# Side-chain replacements in a minibinder against a barstar domain protein

The target was a barstar (barnase inhibitor) domain-containing protein from Pseudomonadota.

Target sequence: MAHEFEGERYRICIDAHVTSKDALFSRVTDTAYLGYSSFTGWDAFMDMFRSRLSNSVIRMEIENRDLCGLPERDRSTWVEVLDELEDEFPDKIRLVQSNG

Starting binder sequence: SLLKEVLSEIEELRKKHNSSKELQLQLFAEMYGKAKKEGDEEKIESLRERGKRSIEKAVKKYPDYKNLEKLIYELINQ

Backbone model:
Amino acid sequence: MAHEFEGERYRICIDAHVTSKDALFSRVTDTAYLGYSSFTGWDAFMDMFRSRLSNSVIRMEIENRDLCGLPERDRSTWVEVLDELEDEFPDKIRLVQSNG
Amino acid sequence: SLLKEVLSEIEELRKKHNSSKELQLQLFAEMYGKAKKEGDEEKIESLRERGKRSIEKAVKKYPDYKNLEKLIYELINQ
Repeated sequence: MAHEFEGERYRICIDAHVTSKDALFSRVTDTAYLGYSSFTGWDAFMDMFRSRLSNSVIRMEIENRDLCGLPERDRSTWVEVLDELEDEFPDKIRLVQSNG
Repeated sequence: SLLKEVLSEIEELRKKHNSSKELQLQLFAEMYGKAKKEGDEEKIESLRERGKRSIEKAVKKYPDYKNLEKLIYELINQ
């Protein structure tokens, strides 16, 4: 007996047009709606991202096409967020490669 | 160079695992190389600790990172 995945599916692409922390937050929540349209900082963003993954039947694919638009500190923090979330929710979020 | 060897090993692991761990390690290696070239001693020391933490967590998750761990320790202890 085969079961179709009936939850939500999103692909979030971070490209060179994402040039700030707030733009990154918007790209994510505009695609997958984390409960707010904006966030005051990384802690609030992470809490809501974790809550969204925890409480939903969901598959998120993250394509880091180009992170060079982000300030170095925010680029580092984004990658740390992804590492934590992939470890915590390996069946709900994963990185995918660009198709060229 | 040792930095080139580190980056090459990261790419091999990325083909195999395709996870955030390779991305973290790649970012570390690139920033470390830049900080060394610029002589920014405070940033170099901060990056050493970050690199150690990142690779140790990766090895705990996947033993295939053992060779990369050796290369990173050689790099940061140069």

All structures and effects on binding described here were computed, so they are plausible estimates rather than measurements.

## Round 1: N18Y

Relative to the starting design, N18Y made an equivalent predicted binder. The binder's Asn18, in a loop, had hydrogen-bonded to the backbone of target Leu95 and rested against Gln97. Tyrosine lay along target Leu95, Val96 and Gln97 and bonded to the Val96 backbone instead, while binder Gln24 lost contact with target Asp83. The starting design remained the parent, the best design so far on which each round was built.

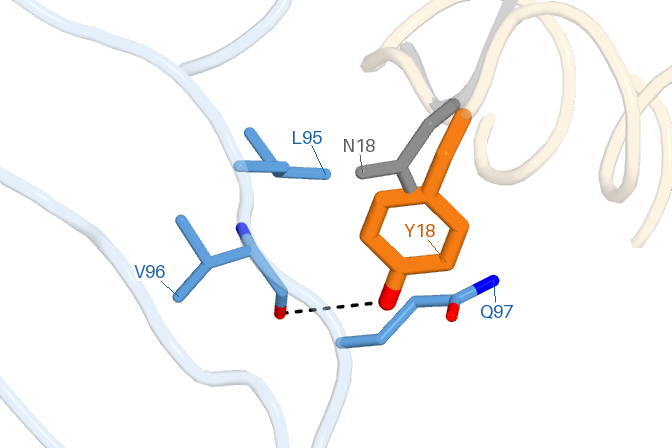
N18Y beside target Leu95, Val96 and Gln97, with the old side chain gray, the new one orange and the target's residues blue. Throughout, dashed lines are the polar contacts of just the one model drawn; only those that persist from model to model count as bonds in the text.

## Round 2: N18R+R50L

The predicted effect of N18R+R50L was strongly unfavorable for binding. In the parent, Asn18 had hydrogen-bonded to the backbone of target Leu95, and Arg50, on helix 3, to target Ser76. The variant could not be placed reliably on the target, so its contacts were unknown, and neither replacement could be blamed alone.

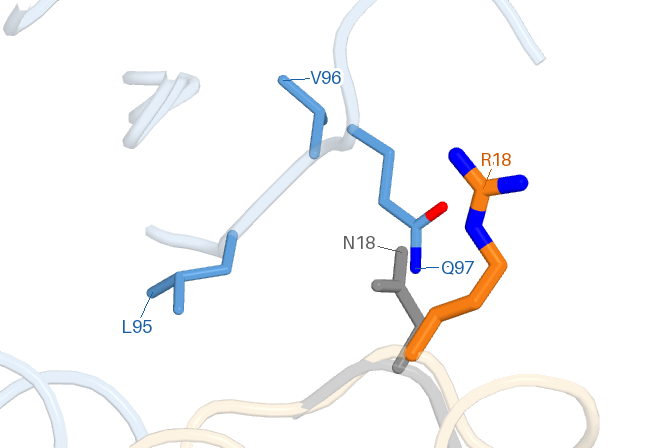
N18R with target Leu95, Val96 and Gln97.

## Round 3: N18P+Q24S

The N18P+Q24S variant showed reduced binding in the prediction and had no dependable bound arrangement. Proline restricts a loop and cannot donate the hydrogen bond that Asn18 could offer target Leu95. On helix 2, serine was probably too short to reach target Val79 and Asp83 as Gln24 had. Either loss might have mattered, and the parent was kept.

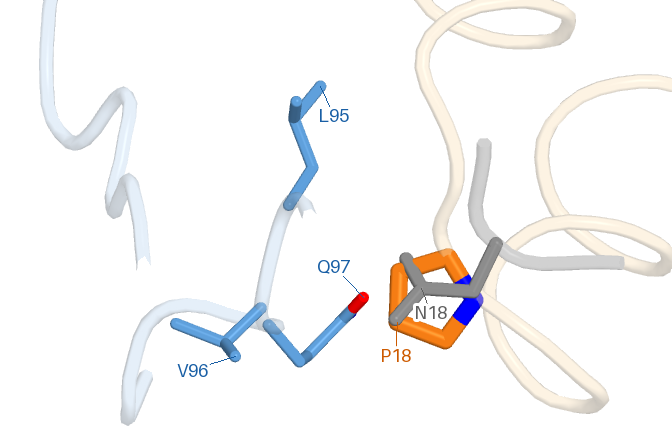
N18P with target Leu95, Val96 and Gln97.

## Round 4: K43Y+R50S

K43Y+R50S was expected to strengthen the complex. On binder helix 3, the salt bridge from Lys43 to target Glu72 became a hydrogen bond from tyrosine, and Ser50 gave up the bond that arginine had made to target Ser76. Binder Lys34 now paired with Glu72, while binder Gln24 and Leu27 lost contact with target Asp83 and Ser76, respectively. The rearrangement around Glu72 may have outweighed these losses, though the replacements were not tested separately. Both were carried forward.

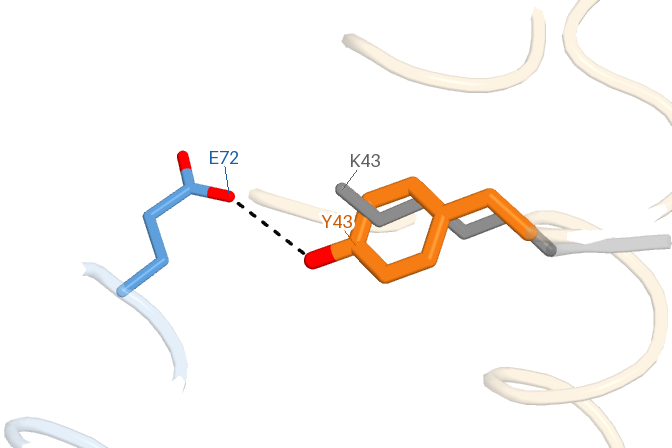
K43Y beside target Glu72.

## Round 5: S20R+L27V

With S20R+L27V, computed binding deteriorated sharply relative to the parent. Ser20, on binder helix 2, had nestled among target Leu82, Asp83 and Leu95 and hydrogen-bonded to Glu86. Binder Leu27 had leaned on target Arg75 and Val79. No trustworthy placement emerged for the variant. Arginine may have been too bulky for the first site, valine too short for the second, or both.

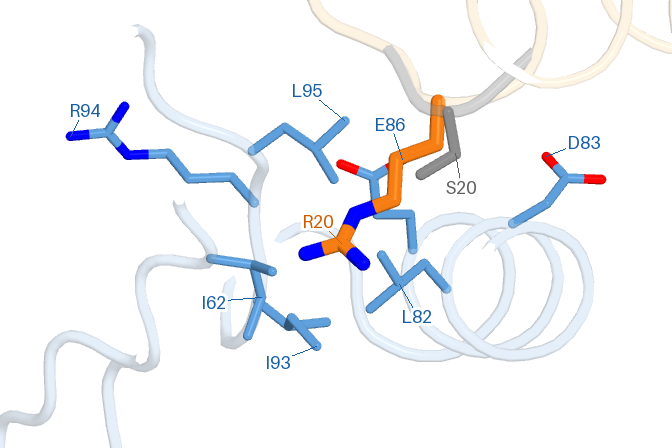
S20R, with the variant laid onto the earlier design's pose, among target residues including Leu82, Asp83, Glu86 and Leu95.

## Round 6: S20A

Carrying S20A, the design was predicted to be a stronger binder than the parent. Alanine kept the contacts with target Leu82, Asp83 and Leu95 and the backbone hydrogen bond to Glu86, giving up the bond made by the hydroxyl. Binder Asn18 regained its bond to the target Leu95 backbone, and binder Lys34 lost its salt bridge to target Glu72. A methyl group plausibly suited this tight, partly nonpolar site. The variant became the parent.

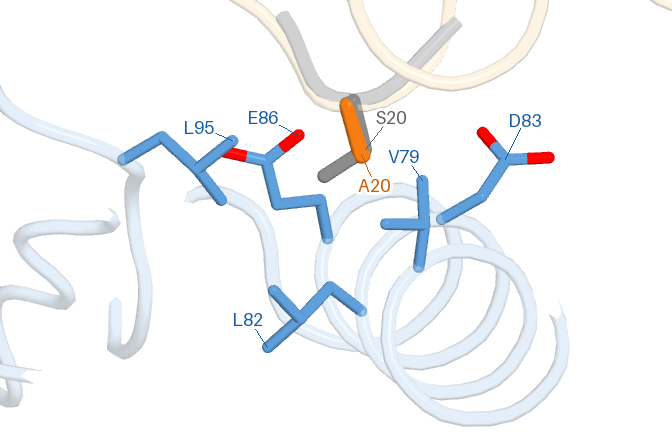
S20A among target Val79, Leu82, Asp83, Glu86 and Leu95.

## Round 7: R14M

Relative to the parent, R14M made an equivalent binder in the model. Arg14, on binder helix 1, had only grazed target Gln97, and methionine did the same. The positive charge seemed to matter little at this peripheral position, and the replacement was not kept.

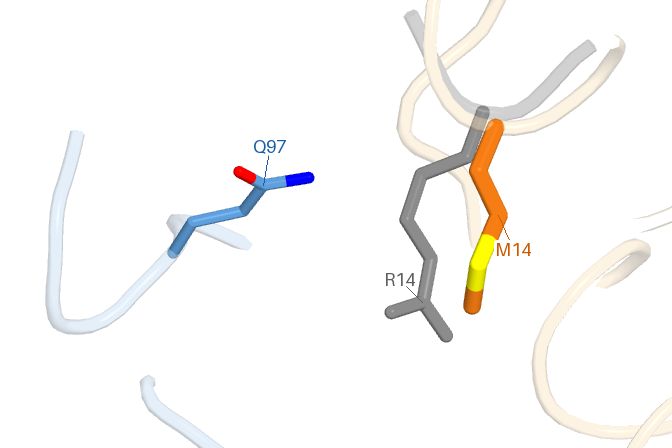
R14M near target Gln97.

## Round 8: M31V

The computed effect of M31V was unfavorable for binding. Met31, on binder helix 2, had rested against target Glu72, and so did valine, so the contacts did not explain the decline. Valine's shorter reach and lower preference for helices were possible causes.

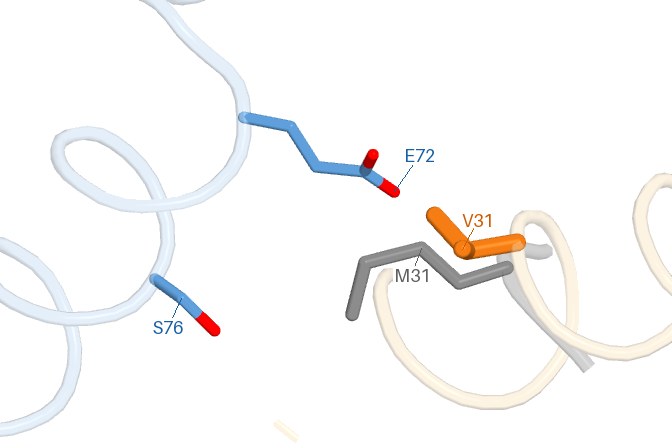
M31V with target Glu72 and Ser76.

## Round 9: N18L+K61H

The N18L+K61H variant showed reduced predicted binding. Binder Asn18 had hydrogen-bonded to target Gln97 and the Leu95 backbone, whereas leucine merely lay against Leu95, Val96 and Gln97. On binder helix 3, the salt bridge from Lys61 to target Asp87 dwindled to a marginal contact from histidine. Both replacements removed polar interactions, and their shares of the loss could not be separated.

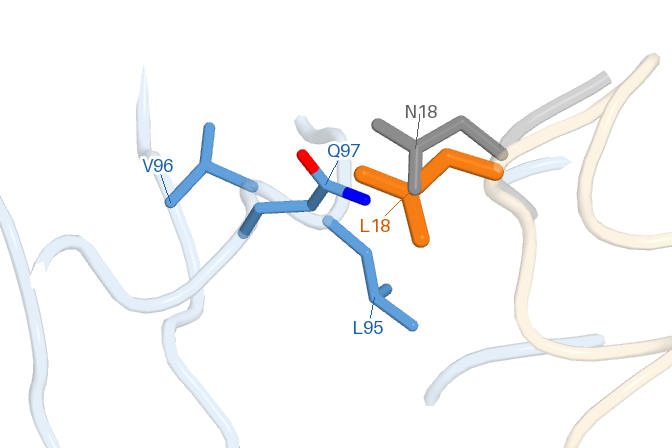
N18L with target Leu95, Val96 and Gln97.

## Round 10: K37E+Y43E

K37E+Y43E was expected to leave the strength of the complex about unchanged. Position 37, on binder helix 2, had no lasting contact with the target before or after. Glu43 lost the hydrogen bond that tyrosine had made to target Glu72, and binder Met31 also parted from that residue. This suggested that the tyrosine's bond was dispensable, unless K37E compensated indirectly. The parent was retained.

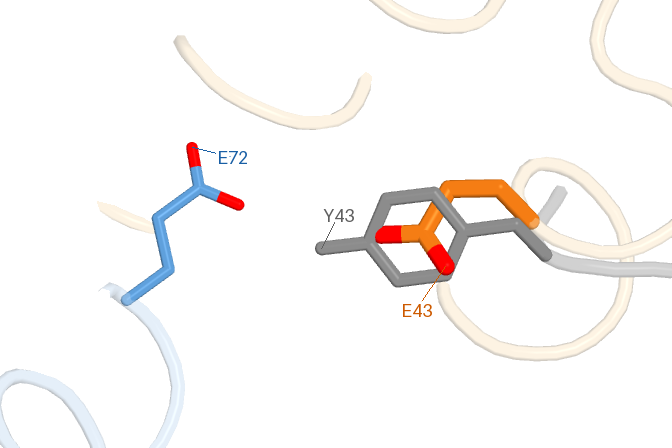
Y43E near target Glu72.

## Round 11: K21N+Q24K

With K21N+Q24K, modelled binding deteriorated relative to the parent. Lys21, on binder helix 2, had formed salt bridges with target Asp83 and Asp87, but asparagine scarcely reached Asp83. Binder Lys24 kept the contact with target Val79, lay against Glu80 and formed salt bridges with Glu80 and Asp83. Moving the positive charge one helical turn was apparently not an even trade, despite the new pairings.

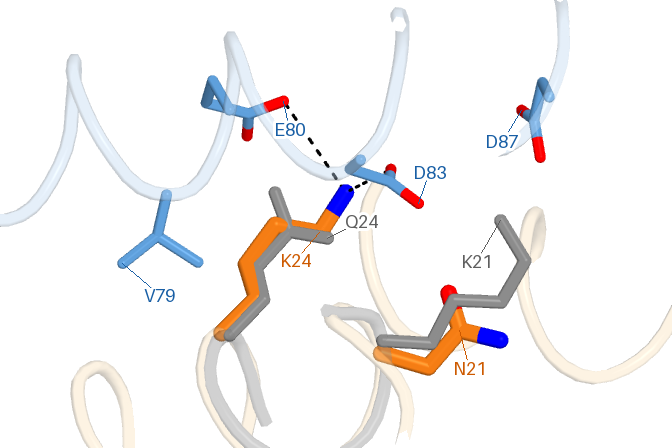
K21N+Q24K with target Val79, Glu80, Asp83 and Asp87.

## Round 12: L27T

Carrying L27T, the design was predicted to be a far weaker binder than the parent. Binder Leu27 had spanned target Arg75 and Val79, whereas threonine reached only Val79. A renewed salt bridge between binder Lys34 and target Glu72 did not rescue it. The site probably needed a longer, nonpolar side chain to cover both the valine and the aliphatic stem of the arginine.

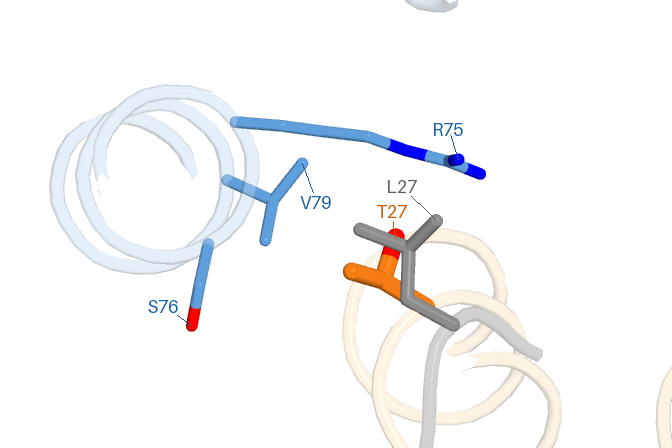
L27T with target Arg75, Ser76 and Val79.

## Round 13: K57H

Relative to the parent, K57H made a much poorer predicted binder. Lys57, on binder helix 3, had formed a salt bridge with target Asp83, while histidine only brushed Asp83 and Asp87. Being shorter and mostly uncharged at neutral pH, histidine was presumably a poor partner for this acidic surface.

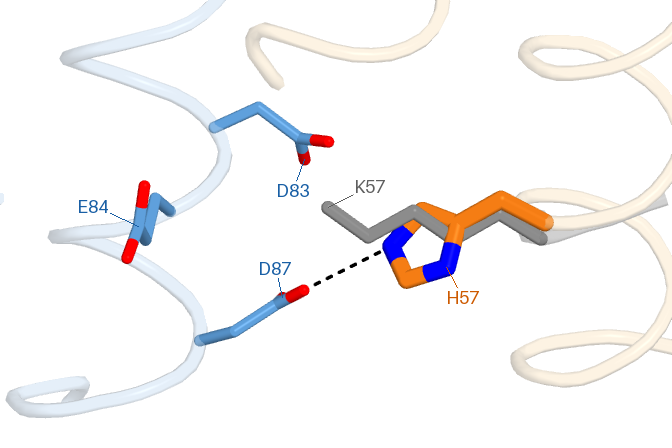
K57H facing target Asp83, Glu84 and Asp87.

## Round 14: L27A

The modelled effect of L27A was strongly unfavorable for binding. Alanine lost the leucine's contacts with target Arg75 and Val79, and binder Leu23, one turn away, also lost touch with target Asn64. Since alanine is nonpolar and favors helices, this result and that of L27T together pointed to lost hydrophobic bulk as the likely cause.

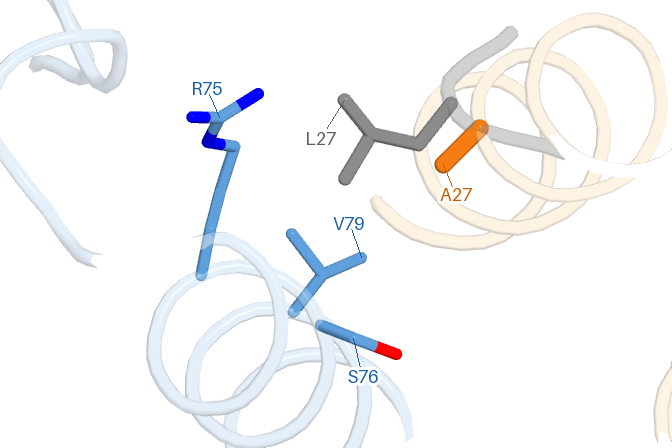
L27A with target Arg75, Ser76 and Val79.

## Round 15: A20D

The A20D variant showed greatly reduced binding in the prediction, and its position on the target was uncertain. Binder Ala20 had fitted against target Leu82, Asp83 and Leu95, with its backbone bonded to Glu86. In that arrangement, aspartate would have pressed a larger, negative side chain between target Asp83 and Glu86, probably causing both crowding and repulsion.

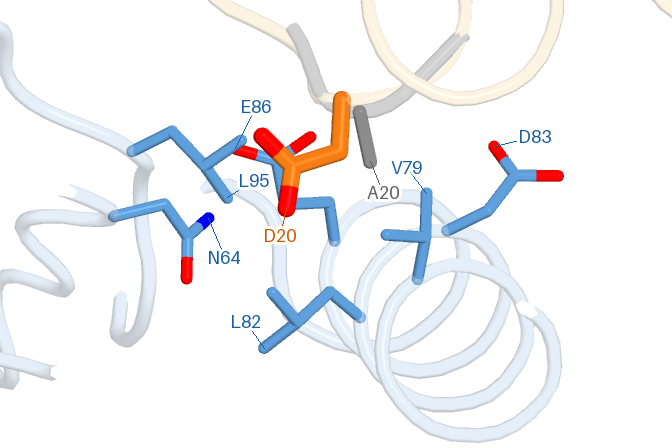
A20D, with the variant laid onto the earlier design's pose, among target residues including Leu82, Asp83, Glu86 and Leu95.

## Round 16: S46E

S46E was expected to strengthen the complex. Ser46, on binder helix 3, had made no persistent contact, whereas glutamate formed a salt bridge with target Arg73. Its added length and negative charge seemed to recruit a basic residue on an otherwise largely acidic helix. The replacement was carried forward.

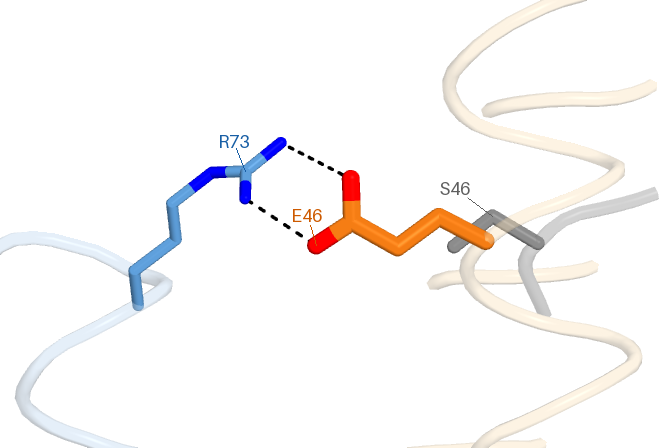
S46E beside target Arg73.

## Round 17: K61L

With K61L, predicted binding deteriorated severely. In this parent, binder Lys61 had only skimmed target Asp87, as did leucine, so the local contacts did not account for so large a loss. Elsewhere, binder Tyr43 lost its hydrogen bond to target Glu72. Lysine may have supplied a longer-range attraction to the acidic surface, which would also fit the decline of the variant containing K61H.

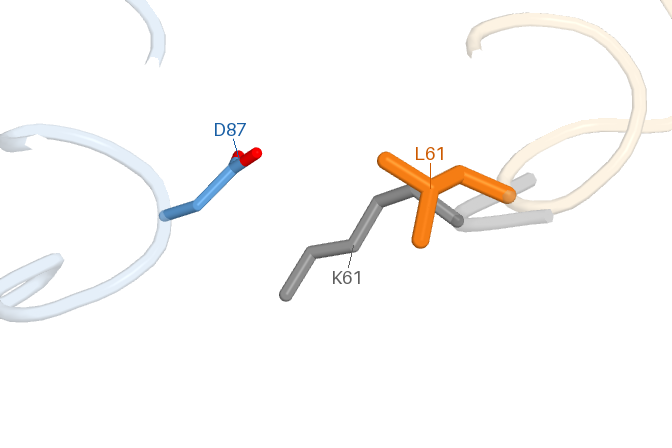
K61L near target Asp87.

## Round 18: N18P+K21R

Carrying N18P+K21R, the design was computed to be a far weaker binder than the parent. Binder Asn18 had hydrogen-bonded to target Gln97, and binder Lys21 had paired with target Asp83 and Asp87. The variant's complex was too uncertain to interpret. Proline had also appeared in the decline of round 3, but it was never tested alone, and arginine, despite keeping the charge, might have fitted less well than lysine.

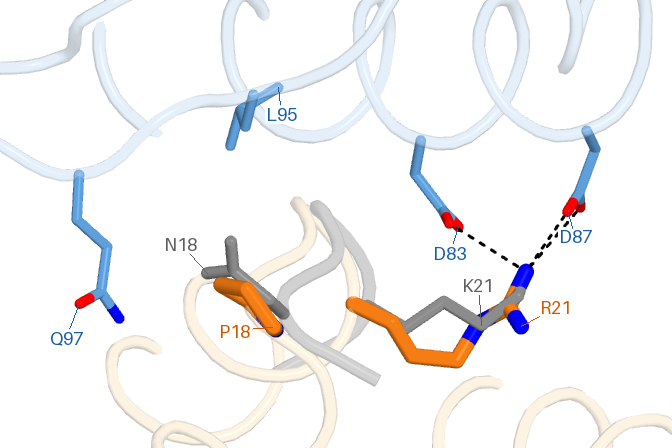
N18P+K21R with target Asp83, Asp87, Leu95 and Gln97.

## Round 19: A20S+Q24L

Relative to the parent, A20S+Q24L made a better predicted binder. Binder Ser20 recovered its side-chain hydrogen bond to target Glu86 and stayed against Leu82 and Asp83, though no longer against Leu95. Binder Leu24 covered target Glu80 as well as Val79, and binder Lys61 settled against target Asp87. Because alanine had outperformed serine in round 6, broader nonpolar contact from leucine was a plausible explanation, but no variant isolated it. Both replacements were kept.

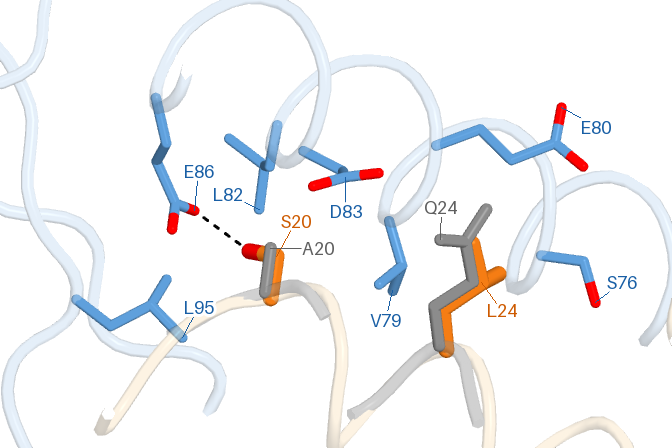
A20S+Q24L among target residues including Val79, Glu80, Leu82, Asp83 and Glu86.

## The resulting design and the target's preferences

The round 19 variant was the best overall and was predicted to bind far better than the starting design, with a confidently modelled interface. It differed from the start by Q24L+K43Y+S46E+R50S, position 20 having returned to serine.

Final binder sequence: SLLKEVLSEIEELRKKHNSSKELLLQLFAEMYGKAKKEGDEEYIEELRESGKRSIEKAVKKYPDYKNLEKLIYELINQ

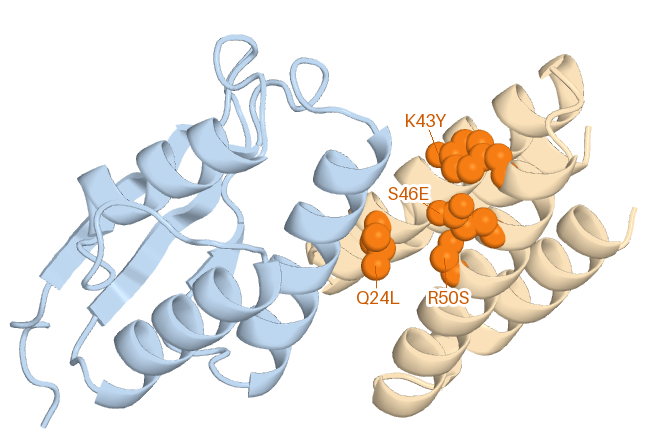
The whole final complex, with the target pale blue, the binder pale orange and the side chains that differ from the start as orange spheres.

The predictions favored a binder whose helix 2 fitted closely against the target helix running from Glu72 to Asp87. Binder position 20 needed a small, uncharged side chain, alanine or serine, beside target Leu82 and Glu86. Position 27 needed the bulk of leucine over target Arg75 and Val79. Binder Leu23 and Leu24 extended that nonpolar patch in the best design, and methionine was preferred to valine at position 31.

Around this center, the predictions favored complementary charge: lysines at binder positions 21, 57 and 61 facing target Asp83 and Asp87, and glutamate at 46 facing target Arg73. In the binder loop, position 18 did best with a hydrogen-bonding asparagine or tyrosine. Positions 14, 37 and 43 appeared more tolerant.

The single changes to avoid, by these predictions, were an acid at position 20, a smaller side chain at 27, valine at 31 and the loss of lysine at 57 or 61. Arginine at 20, proline, arginine or leucine at 18, and replacements of Lys21 also warranted caution, although each was seen only alongside another change.